The target is a Cu-Zn family superoxide dismutase from Roseobacteraceae.

Target sequence: MKSLTLTAAALCVLAPALHAAETSAEVQGLDGTDLGAVSVRDTPSGMALATVTLMNLPEGIHAIHLHETGDCESDDFSSAGGHIAGDRSHGVLSQDGPHPGDMPNLTVKEDGVGEVEVFLPLLEVERDLLDDDGAAFVVHDGIDDYESQPSGDAGGRIACGAFSVAE

Starting minibinder sequence: QRRSEDDLVKVVIQYMADGKLQKIKLDYDPDDGDDELREAAEEVLNAPGLKGVQVWNLSKNRDAAEETARAARRIMPGVLVLVSQLPR

This is the structural model for those sequences.
Amino acid sequence: MKSLTLTAAALCVLAPALHAAETSAEVQGLDGTDLGAVSVRDTPSGMALATVTLMNLPEGIHAIHLHETGDCESDDFSSAGGHIAGDRSHGVLSQDGPHPGDMPNLTVKEDGVGEVEVFLPLLEVERDLLDDDGAAFVVHDGIDDYESQPSGDAGGRIACGAFSVAE
Amino acid sequence: QRRSEDDLVKVVIQYMADGKLQKIKLDYDPDDGDDELREAAEEVLNAPGLKGVQVWNLSKNRDAAEETARAARRIMPGVLVLVSQLPR
Repeated sequence: MKSLTLTAAALCVLAPALHAAETSAEVQGLDGTDLGAVSVRDTPSGMALATVTLMNLPEGIHAIHLHETGDCESDDFSSAGGHIAGDRSHGVLSQDGPHPGDMPNLTVKEDGVGEVEVFLPLLEVERDLLDDDGAAFVVHDGIDDYESQPSGDAGGRIACGAFSVAE
Repeated sequence: QRRSEDDLVKVVIQYMADGKLQKIKLDYDPDDGDDELREAAEEVLNAPGLKGVQVWNLSKNRDAAEETARAARRIMPGVLVLVSQLPR
């Protein structure tokens, strides 16, 4: 008579479910210099939160925006396309603004550091940053005037980072 | 004599009320005090389903912008306020 010993497999406790999507972009300058990072996460409030932590930038005030294409490979970062716009106008001062991807200007200190947190109440990480064409974070040389179409008269692009797919 | 346009407080208070984006634009002389900011804050604090107060600093004068940032956080206690600031 053979005895069968059944070993019950331990129930694997699944890792906690992710409650909010998050993505990040490593930001580079026109010469490929590492300039820091930006992260964007959905929050339980329903608003996305962007955290910008940059270095090695020229001192001053610079426009920053989220762009519709996750491609920083062109020499002038034009490959990132335009702003993430939805059906809206550029700028918080515009009646139909801001864009989902519009952000307050970043102030860069004399040591080259720029840091800010921003609510993005019209943006969702998976829908807007991780779609088929991705998205990019862009720093401009000039200042966003918060009203001029389509980009606040912000000037040329001096930094770019493409958002990576969350694991 | 009125101040130069560059010396005015210029801000937009952006907030969500019951899932709808709201904006209040302020443009005032800081020498007249902060009554306009206090009136705007009362409107914000009475908003139904208030979430996420963000103050866009549009002021060109750094001291006015920083004073407004401190005042916004003081005047609207009990809600989360992010204020875009000029460093230094």

Every structure and outcome here comes from a prediction model, and no binding was measured.

In the first trial we change the binder's Leu58 to Gln, and the calculation strongly disfavors it. Leu58, on the third strand, rests against the target's Leu93 and Tyr146. With glutamine there, the model cannot place the binder reliably. A polar amide is probably a poor substitute for leucine beside these largely nonpolar side chains, and we keep the starting design as the running best.

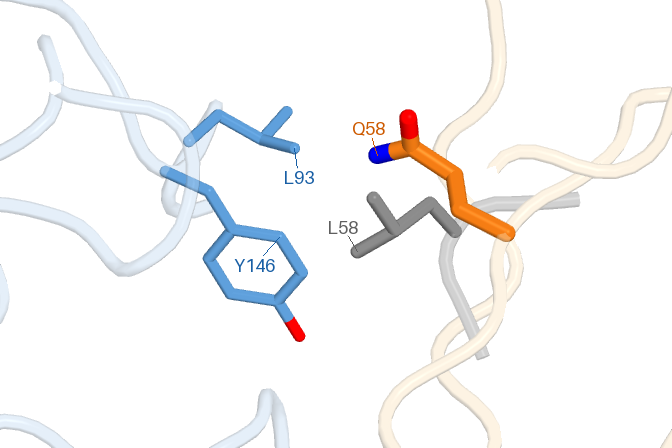
Binder Leu58 to Gln beside target Leu93 and Tyr146, with the old side chain in gray, the new one in orange and target residues in blue. Dashes in these pictures mark polar contacts in a single prediction; the discussion ignores those that don't recur across predictions.

Next we change the binder's Lys51 to Arg, for a large predicted gain. Lysine, on the third strand, only grazes the target's Ser45 and Met47, and arginine adds just a light touch on Gly46. Elsewhere, binder Lys25 stops packing against target Leu93. These small shifts do not explain so large an effect, but Arg51 joins the running best.

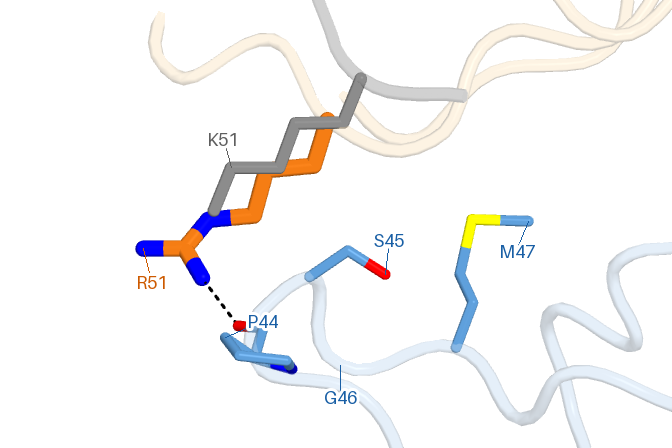
Binder Lys51 to Arg, near target Pro44, Ser45, Gly46 and Met47.

The third trial pairs Leu58 to Arg with Leu82 to Val, and it is far inferior by the score. Before the change, binder Leu58 lies against target Leu93 and Tyr146, and binder Leu82, on the fourth strand, against target Pro104. Afterward there is no dependable model of the complex. The glutamine result makes a charge at position 58 the natural suspect, although the shorter valine may contribute.

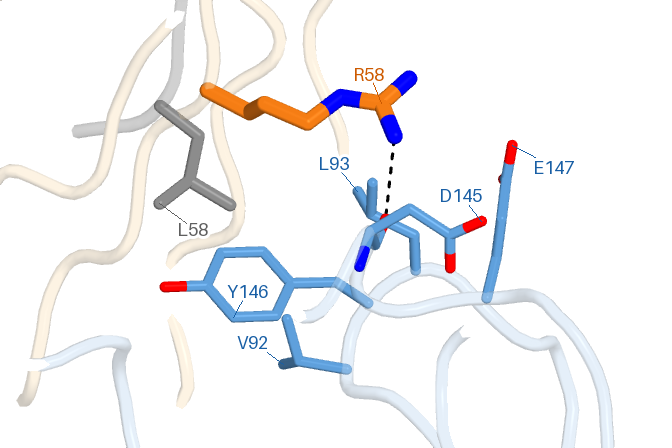
Binder Leu58 to Arg, with target Val92, Leu93, Asp145, Tyr146 and Glu147.

Changing the binder's Trp56 to Arg brings a large predicted loss. This third-strand tryptophan spreads its rings across the target's Val92, Met103, Pro104 and Tyr146, and with arginine the binder's position becomes uncertain. We can infer that this hydrophobic patch suits a broad nonpolar surface better than a charged side chain.

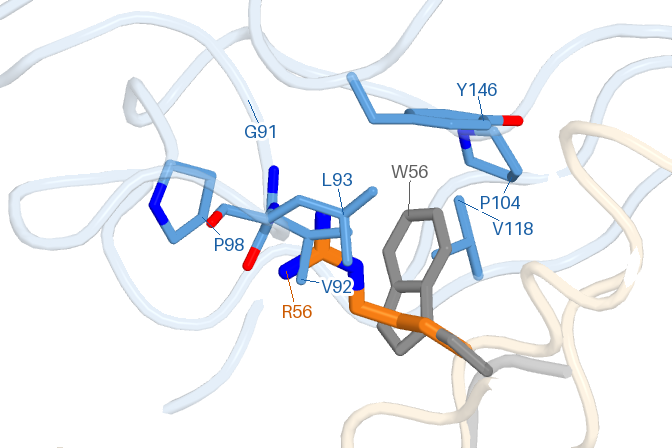
Binder Trp56 to Arg, with the variant laid onto the earlier design's pose near target Val92, Pro104 and Tyr146.

Now we combine Leu58 to Met with Ser84 to Arg, a pair the calculation heavily disfavors. Binder Ser84, on the fourth strand, hydrogen-bonds to target Asn105 and Tyr146 and nestles against that tyrosine, which Leu58 also touches. The variant yields no trustworthy arrangement of the two proteins. Methionine stays hydrophobic but changes shape, and arginine is much bulkier than serine, so either could upset the fit.

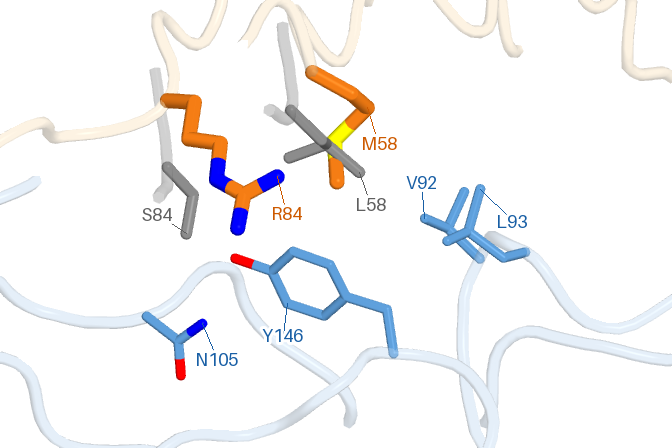
Binder Ser84 to Arg and Leu58 to Met, with target Val92, Leu93, Asn105 and Tyr146.

In the sixth trial we make Leu21 to Tyr and Asn57 to Ala, and the result is superior by the score. On the binder's second strand, tyrosine keeps leucine's contacts with target Pro121 and Leu122 and also reaches Pro98. Position 57 has no consistent contact with the target in either form. Elsewhere, binder Gln14 picks up target Val92, Lys25 regains Leu93, and Leu82 meets Val118. Aromatic rings often sit well against proline, but we cannot separate the two mutations, and both enter the running best.

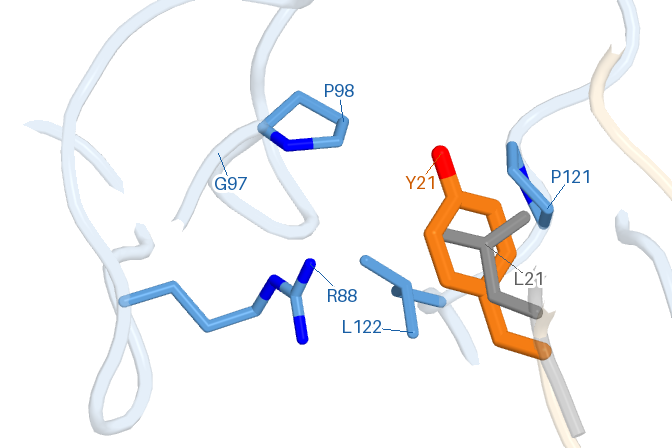
Binder Leu21 to Tyr, near target Pro98, Pro121 and Leu122.

Making Lys23 to Asn together with Ala72 to Leu gives a predicted gain. Binder Lys23, on the second strand, hydrogen-bonds to the target backbone at Val92, Ser94 and Gly97, whereas asparagine holds no lasting contact. Position 72, in the second helix, engages the target neither before nor after.

Meanwhile, binder Lys25 leaves target Leu93 and moves its backbone hydrogen bond to Ser94, binder Leu86 settles against Leu93, and binder Gln14 lets go of Val92. The benefit may come from this rearrangement or from within the binder's fold; the contacts do not settle it. We carry both mutations forward.

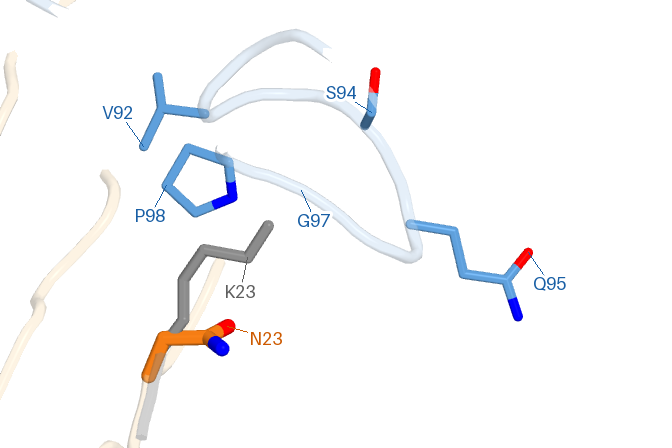
Binder Lys23 to Asn, beside target Val92, Ser94 and Gly97.

Next we change the binder's Tyr21 to Phe, and the score is essentially level. In the running best, tyrosine lies against target Pro121 and Leu122; phenylalanine does the same and adds Pro98. The hydroxyl therefore seems dispensable, and reaching Pro98 brings no evident advantage by itself. We keep tyrosine.

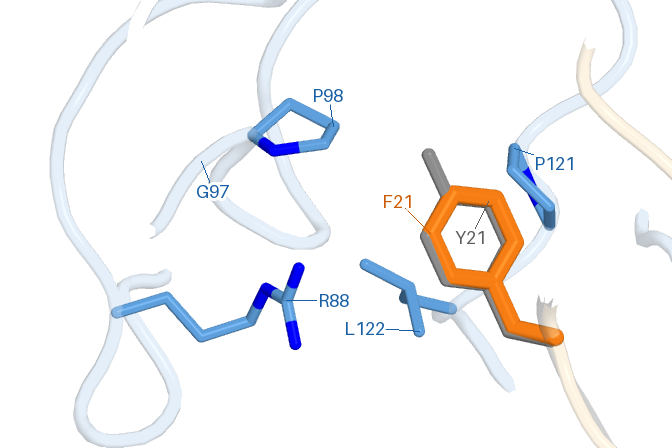
Binder Tyr21 to Phe, near target Pro98, Pro121 and Leu122.

For the binder's Pro87 to Tyr, the calculation shows no real preference. Proline, in a loop near the end of the chain, touches target Asp145, while tyrosine touches Ile143 instead. One contact seems to substitute for the other, and proline stays.

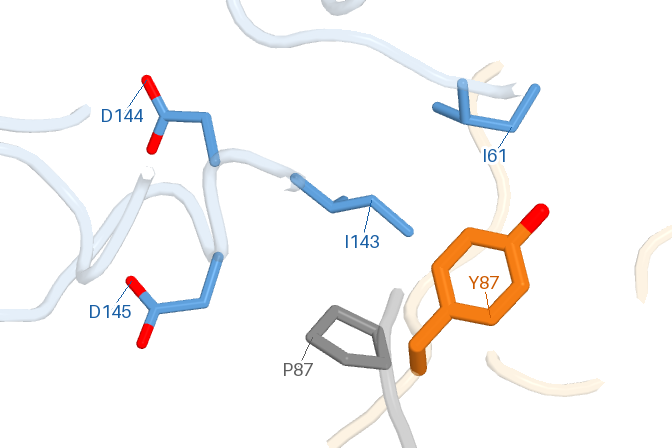
Binder Pro87 to Tyr, with target Ile143, Asp144 and Asp145.

In the tenth trial we take the binder's Arg51 back to Lys, with neither a predicted gain nor a predicted loss. By now arginine hydrogen-bonds to the backbone of target Pro44 and leans on Ser45, and lysine keeps only the Ser45 contact. Arginine's earlier advantage does not reappear, perhaps because the intervening mutations have made it redundant. The running best retains Arg51.

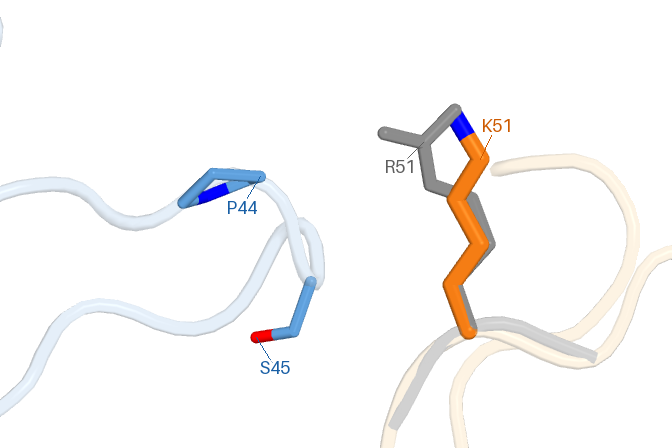
Binder Arg51 to Lys, beside target Pro44 and Ser45.

The combination of Gln54 to Met and Pro87 to Ile is strongly disfavored by the calculation. Binder Gln54, on the third strand, both lies against target Phe119 and hydrogen-bonds to its backbone. Methionine touches Val118 and Phe119 but cannot supply that bond. Ile87 trades target Asp145 for Ile143, and binder Leu82 gains contact with Pro104. Since tyrosine made the same trade at position 87 harmlessly, the missing hydrogen bond is the likelier cause, though this trial does not isolate it.

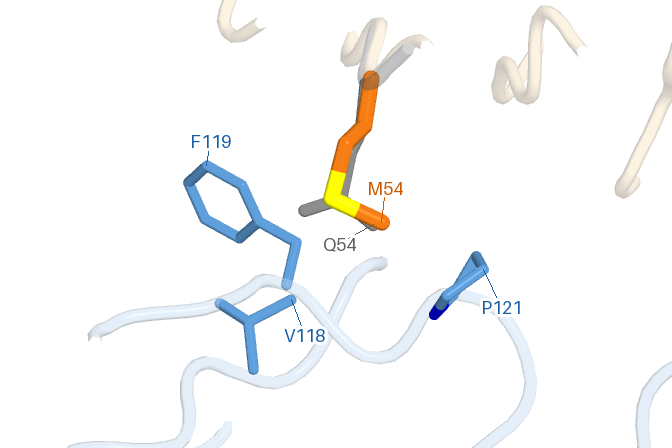
Binder Gln54 to Met, with target Val118, Phe119 and Pro121.

Changing the binder's Arg51 to Ala leaves the score about where it is. Alanine gives up the hydrogen bond to the backbone of target Pro44 but still touches Ser45. At this stage the position appears to need neither length nor positive charge. The running best is unchanged.

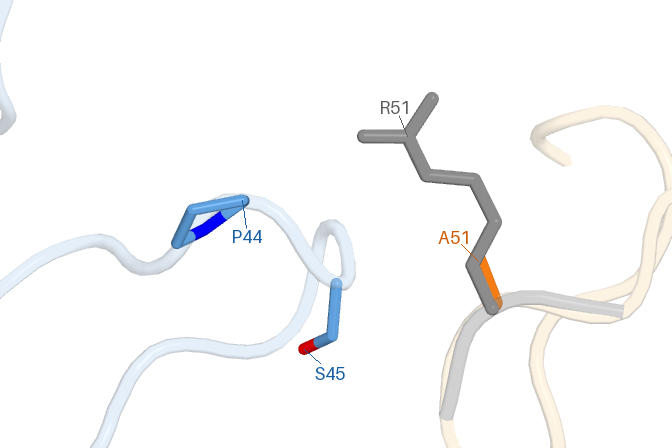
Binder Arg51 to Ala, beside target Pro44 and Ser45.

We then make Gly52 to Asn with Ser84 to Phe, and see a large predicted loss. Binder Gly52, on the third strand, merely brushes target Ser45 and Met47; asparagine hydrogen-bonds to Ser45 and packs against Ser45, Met47 and Phe119. Phe84 touches target Pro104 and Tyr146 but lacks serine's hydrogen bond to the tyrosine. Binder Leu58 also loses target Leu93, while Lys25 gains a bond to the backbone of Val92. Added bulk at either position may push the binder out of its seat despite the new contacts.

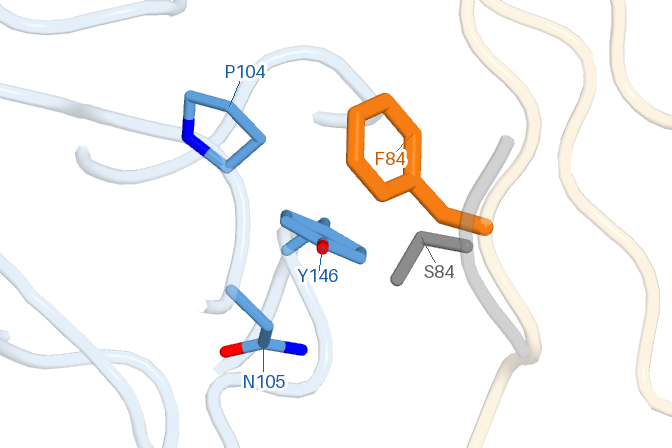
Binder Ser84 to Phe, near target Pro104, Asn105 and Tyr146.

In the fourteenth trial, the binder's Trp56 to Asp is inferior by the score. Tryptophan covers target Val92, Pro104 and Tyr146, whereas the short aspartate scarcely reaches the first two and loses the tyrosine. Again binder Leu58 slips off target Leu93 and Lys25 bonds to the backbone of Val92. With either charge disfavored here, the large nonpolar ring system is probably what this patch needs.

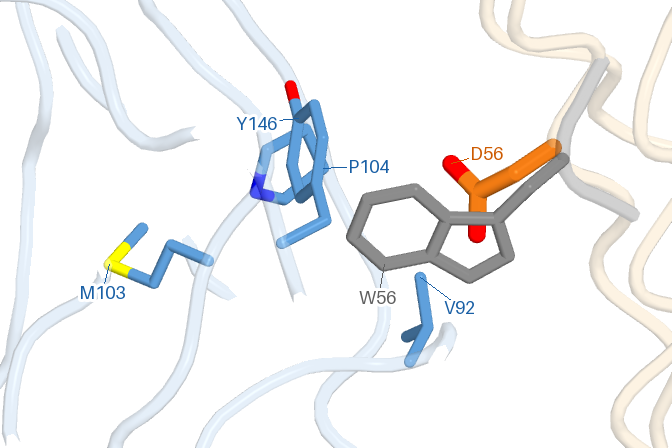
Binder Trp56 to Asp, with target Val92, Met103, Pro104 and Tyr146.

Putting Arg51 to Ile together with Leu82 to Arg makes a design far inferior by the score. Ile51 keeps target Ser45 and loses the bond to Pro44, just as lysine and alanine did without penalty. That directs suspicion to binder position 82. Leucine there only skims target Pro104, Glu117 and Val118, while arginine presses on Pro104 and Val118 and hydrogen-bonds to the backbone of Glu117. Crowding a charge against those nonpolar residues may cost more than the bond returns, though we cannot rule out the isoleucine.

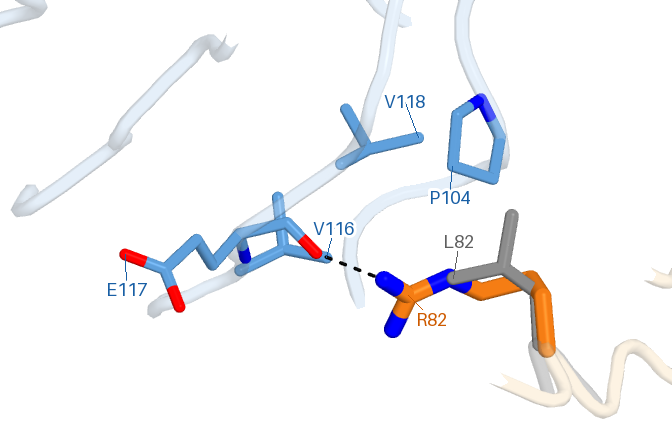
Binder Leu82 to Arg, among target Pro104, Val116, Glu117 and Val118.

The binder's Leu80 to Met is neither favored nor disfavored by the calculation. Leucine, in a loop, rests on target Phe119, and methionine extends that contact to Glu117 and Val118. Either hydrophobic side chain seems adequate, so Leu80 stays.

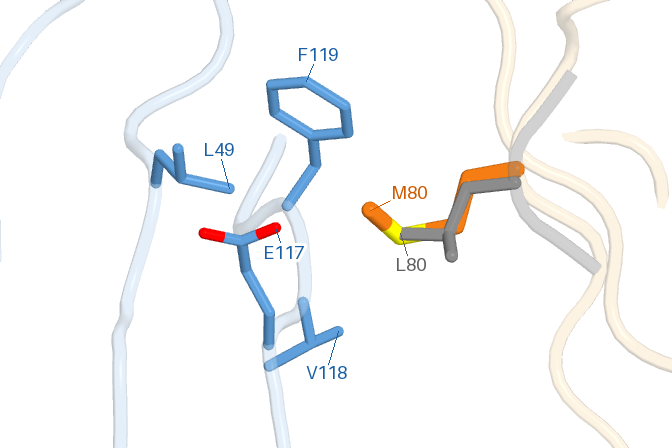
Binder Leu80 to Met, with target Glu117, Val118 and Phe119.

We now combine Lys10 to His with Leu80 to Met, and find no appreciable predicted change. On the binder's first strand, histidine lies against target Leu93 as lysine does. Met80 again spans target Glu117, Val118 and Phe119, and binder Lys25 gains a bond to the backbone of Val92. Since methionine alone was neutral, histidine appears to be tolerated too. We carry neither forward.

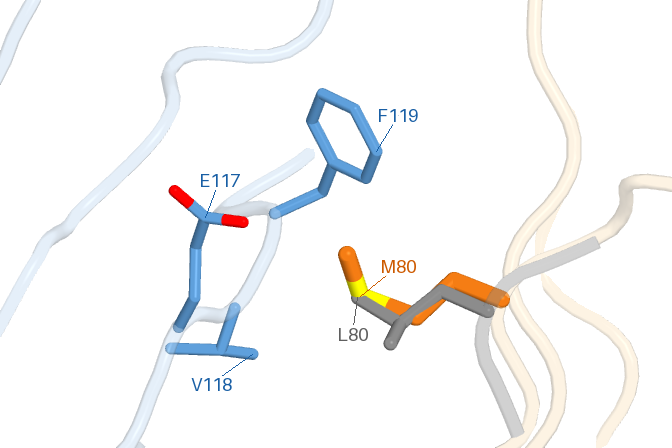
Binder Leu80 to Met in the variant that also carries Lys10 to His, near target Glu117, Val118 and Phe119.

The best design overall is the one from the seventh trial, carrying Leu21 to Tyr, Lys23 to Asn, Lys51 to Arg, Asn57 to Ala and Ala72 to Leu. It is far superior to the start by the score, and its interface is predicted with confidence.

Final sequence: QRRSEDDLVKVVIQYMADGKYQNIKLDYDPDDGDDELREAAEEVLNAPGLRGVQVWALSKNRDAAEETARALRRIMPGVLVLVSQLPR

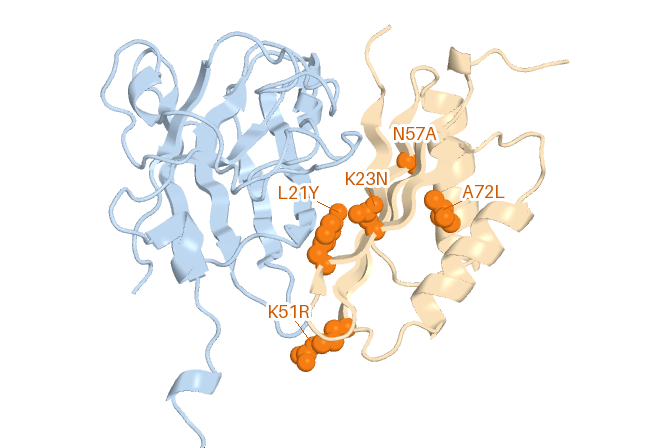
The whole final complex, with the target in pale blue, the binder in pale orange and the side chains that differ from the start as orange spheres.

So what does this target want from a binder? Above all, the predictions favor nonpolar cover for its Val92, Leu93, Pro104 and Tyr146, supplied by the binder's Trp56 and Leu58, with Val12 and Leu86 alongside. They also appear to favor two well-placed polar groups, although both were changed only in paired mutations: binder Gln54, bonding to the backbone of target Phe119, and the small binder Ser84, bonding to target Tyr146.

Around that core, the calculation accepts tyrosine or phenylalanine at binder position 21, against target Pro121 and Leu122, and leucine or methionine at position 80, against target Phe119. Positions 10 and 87 allow some variation, as does position 51 in the final design.

The predictions argue against a charge at binder position 56 or a polar residue at 58 and, less certainly, against added bulk at 52 or 84 and arginine at 82. Extra contacts alone are no guide: the designs favored here preserve both the hydrophobic core and the hydrogen bonds from Gln54 and Ser84.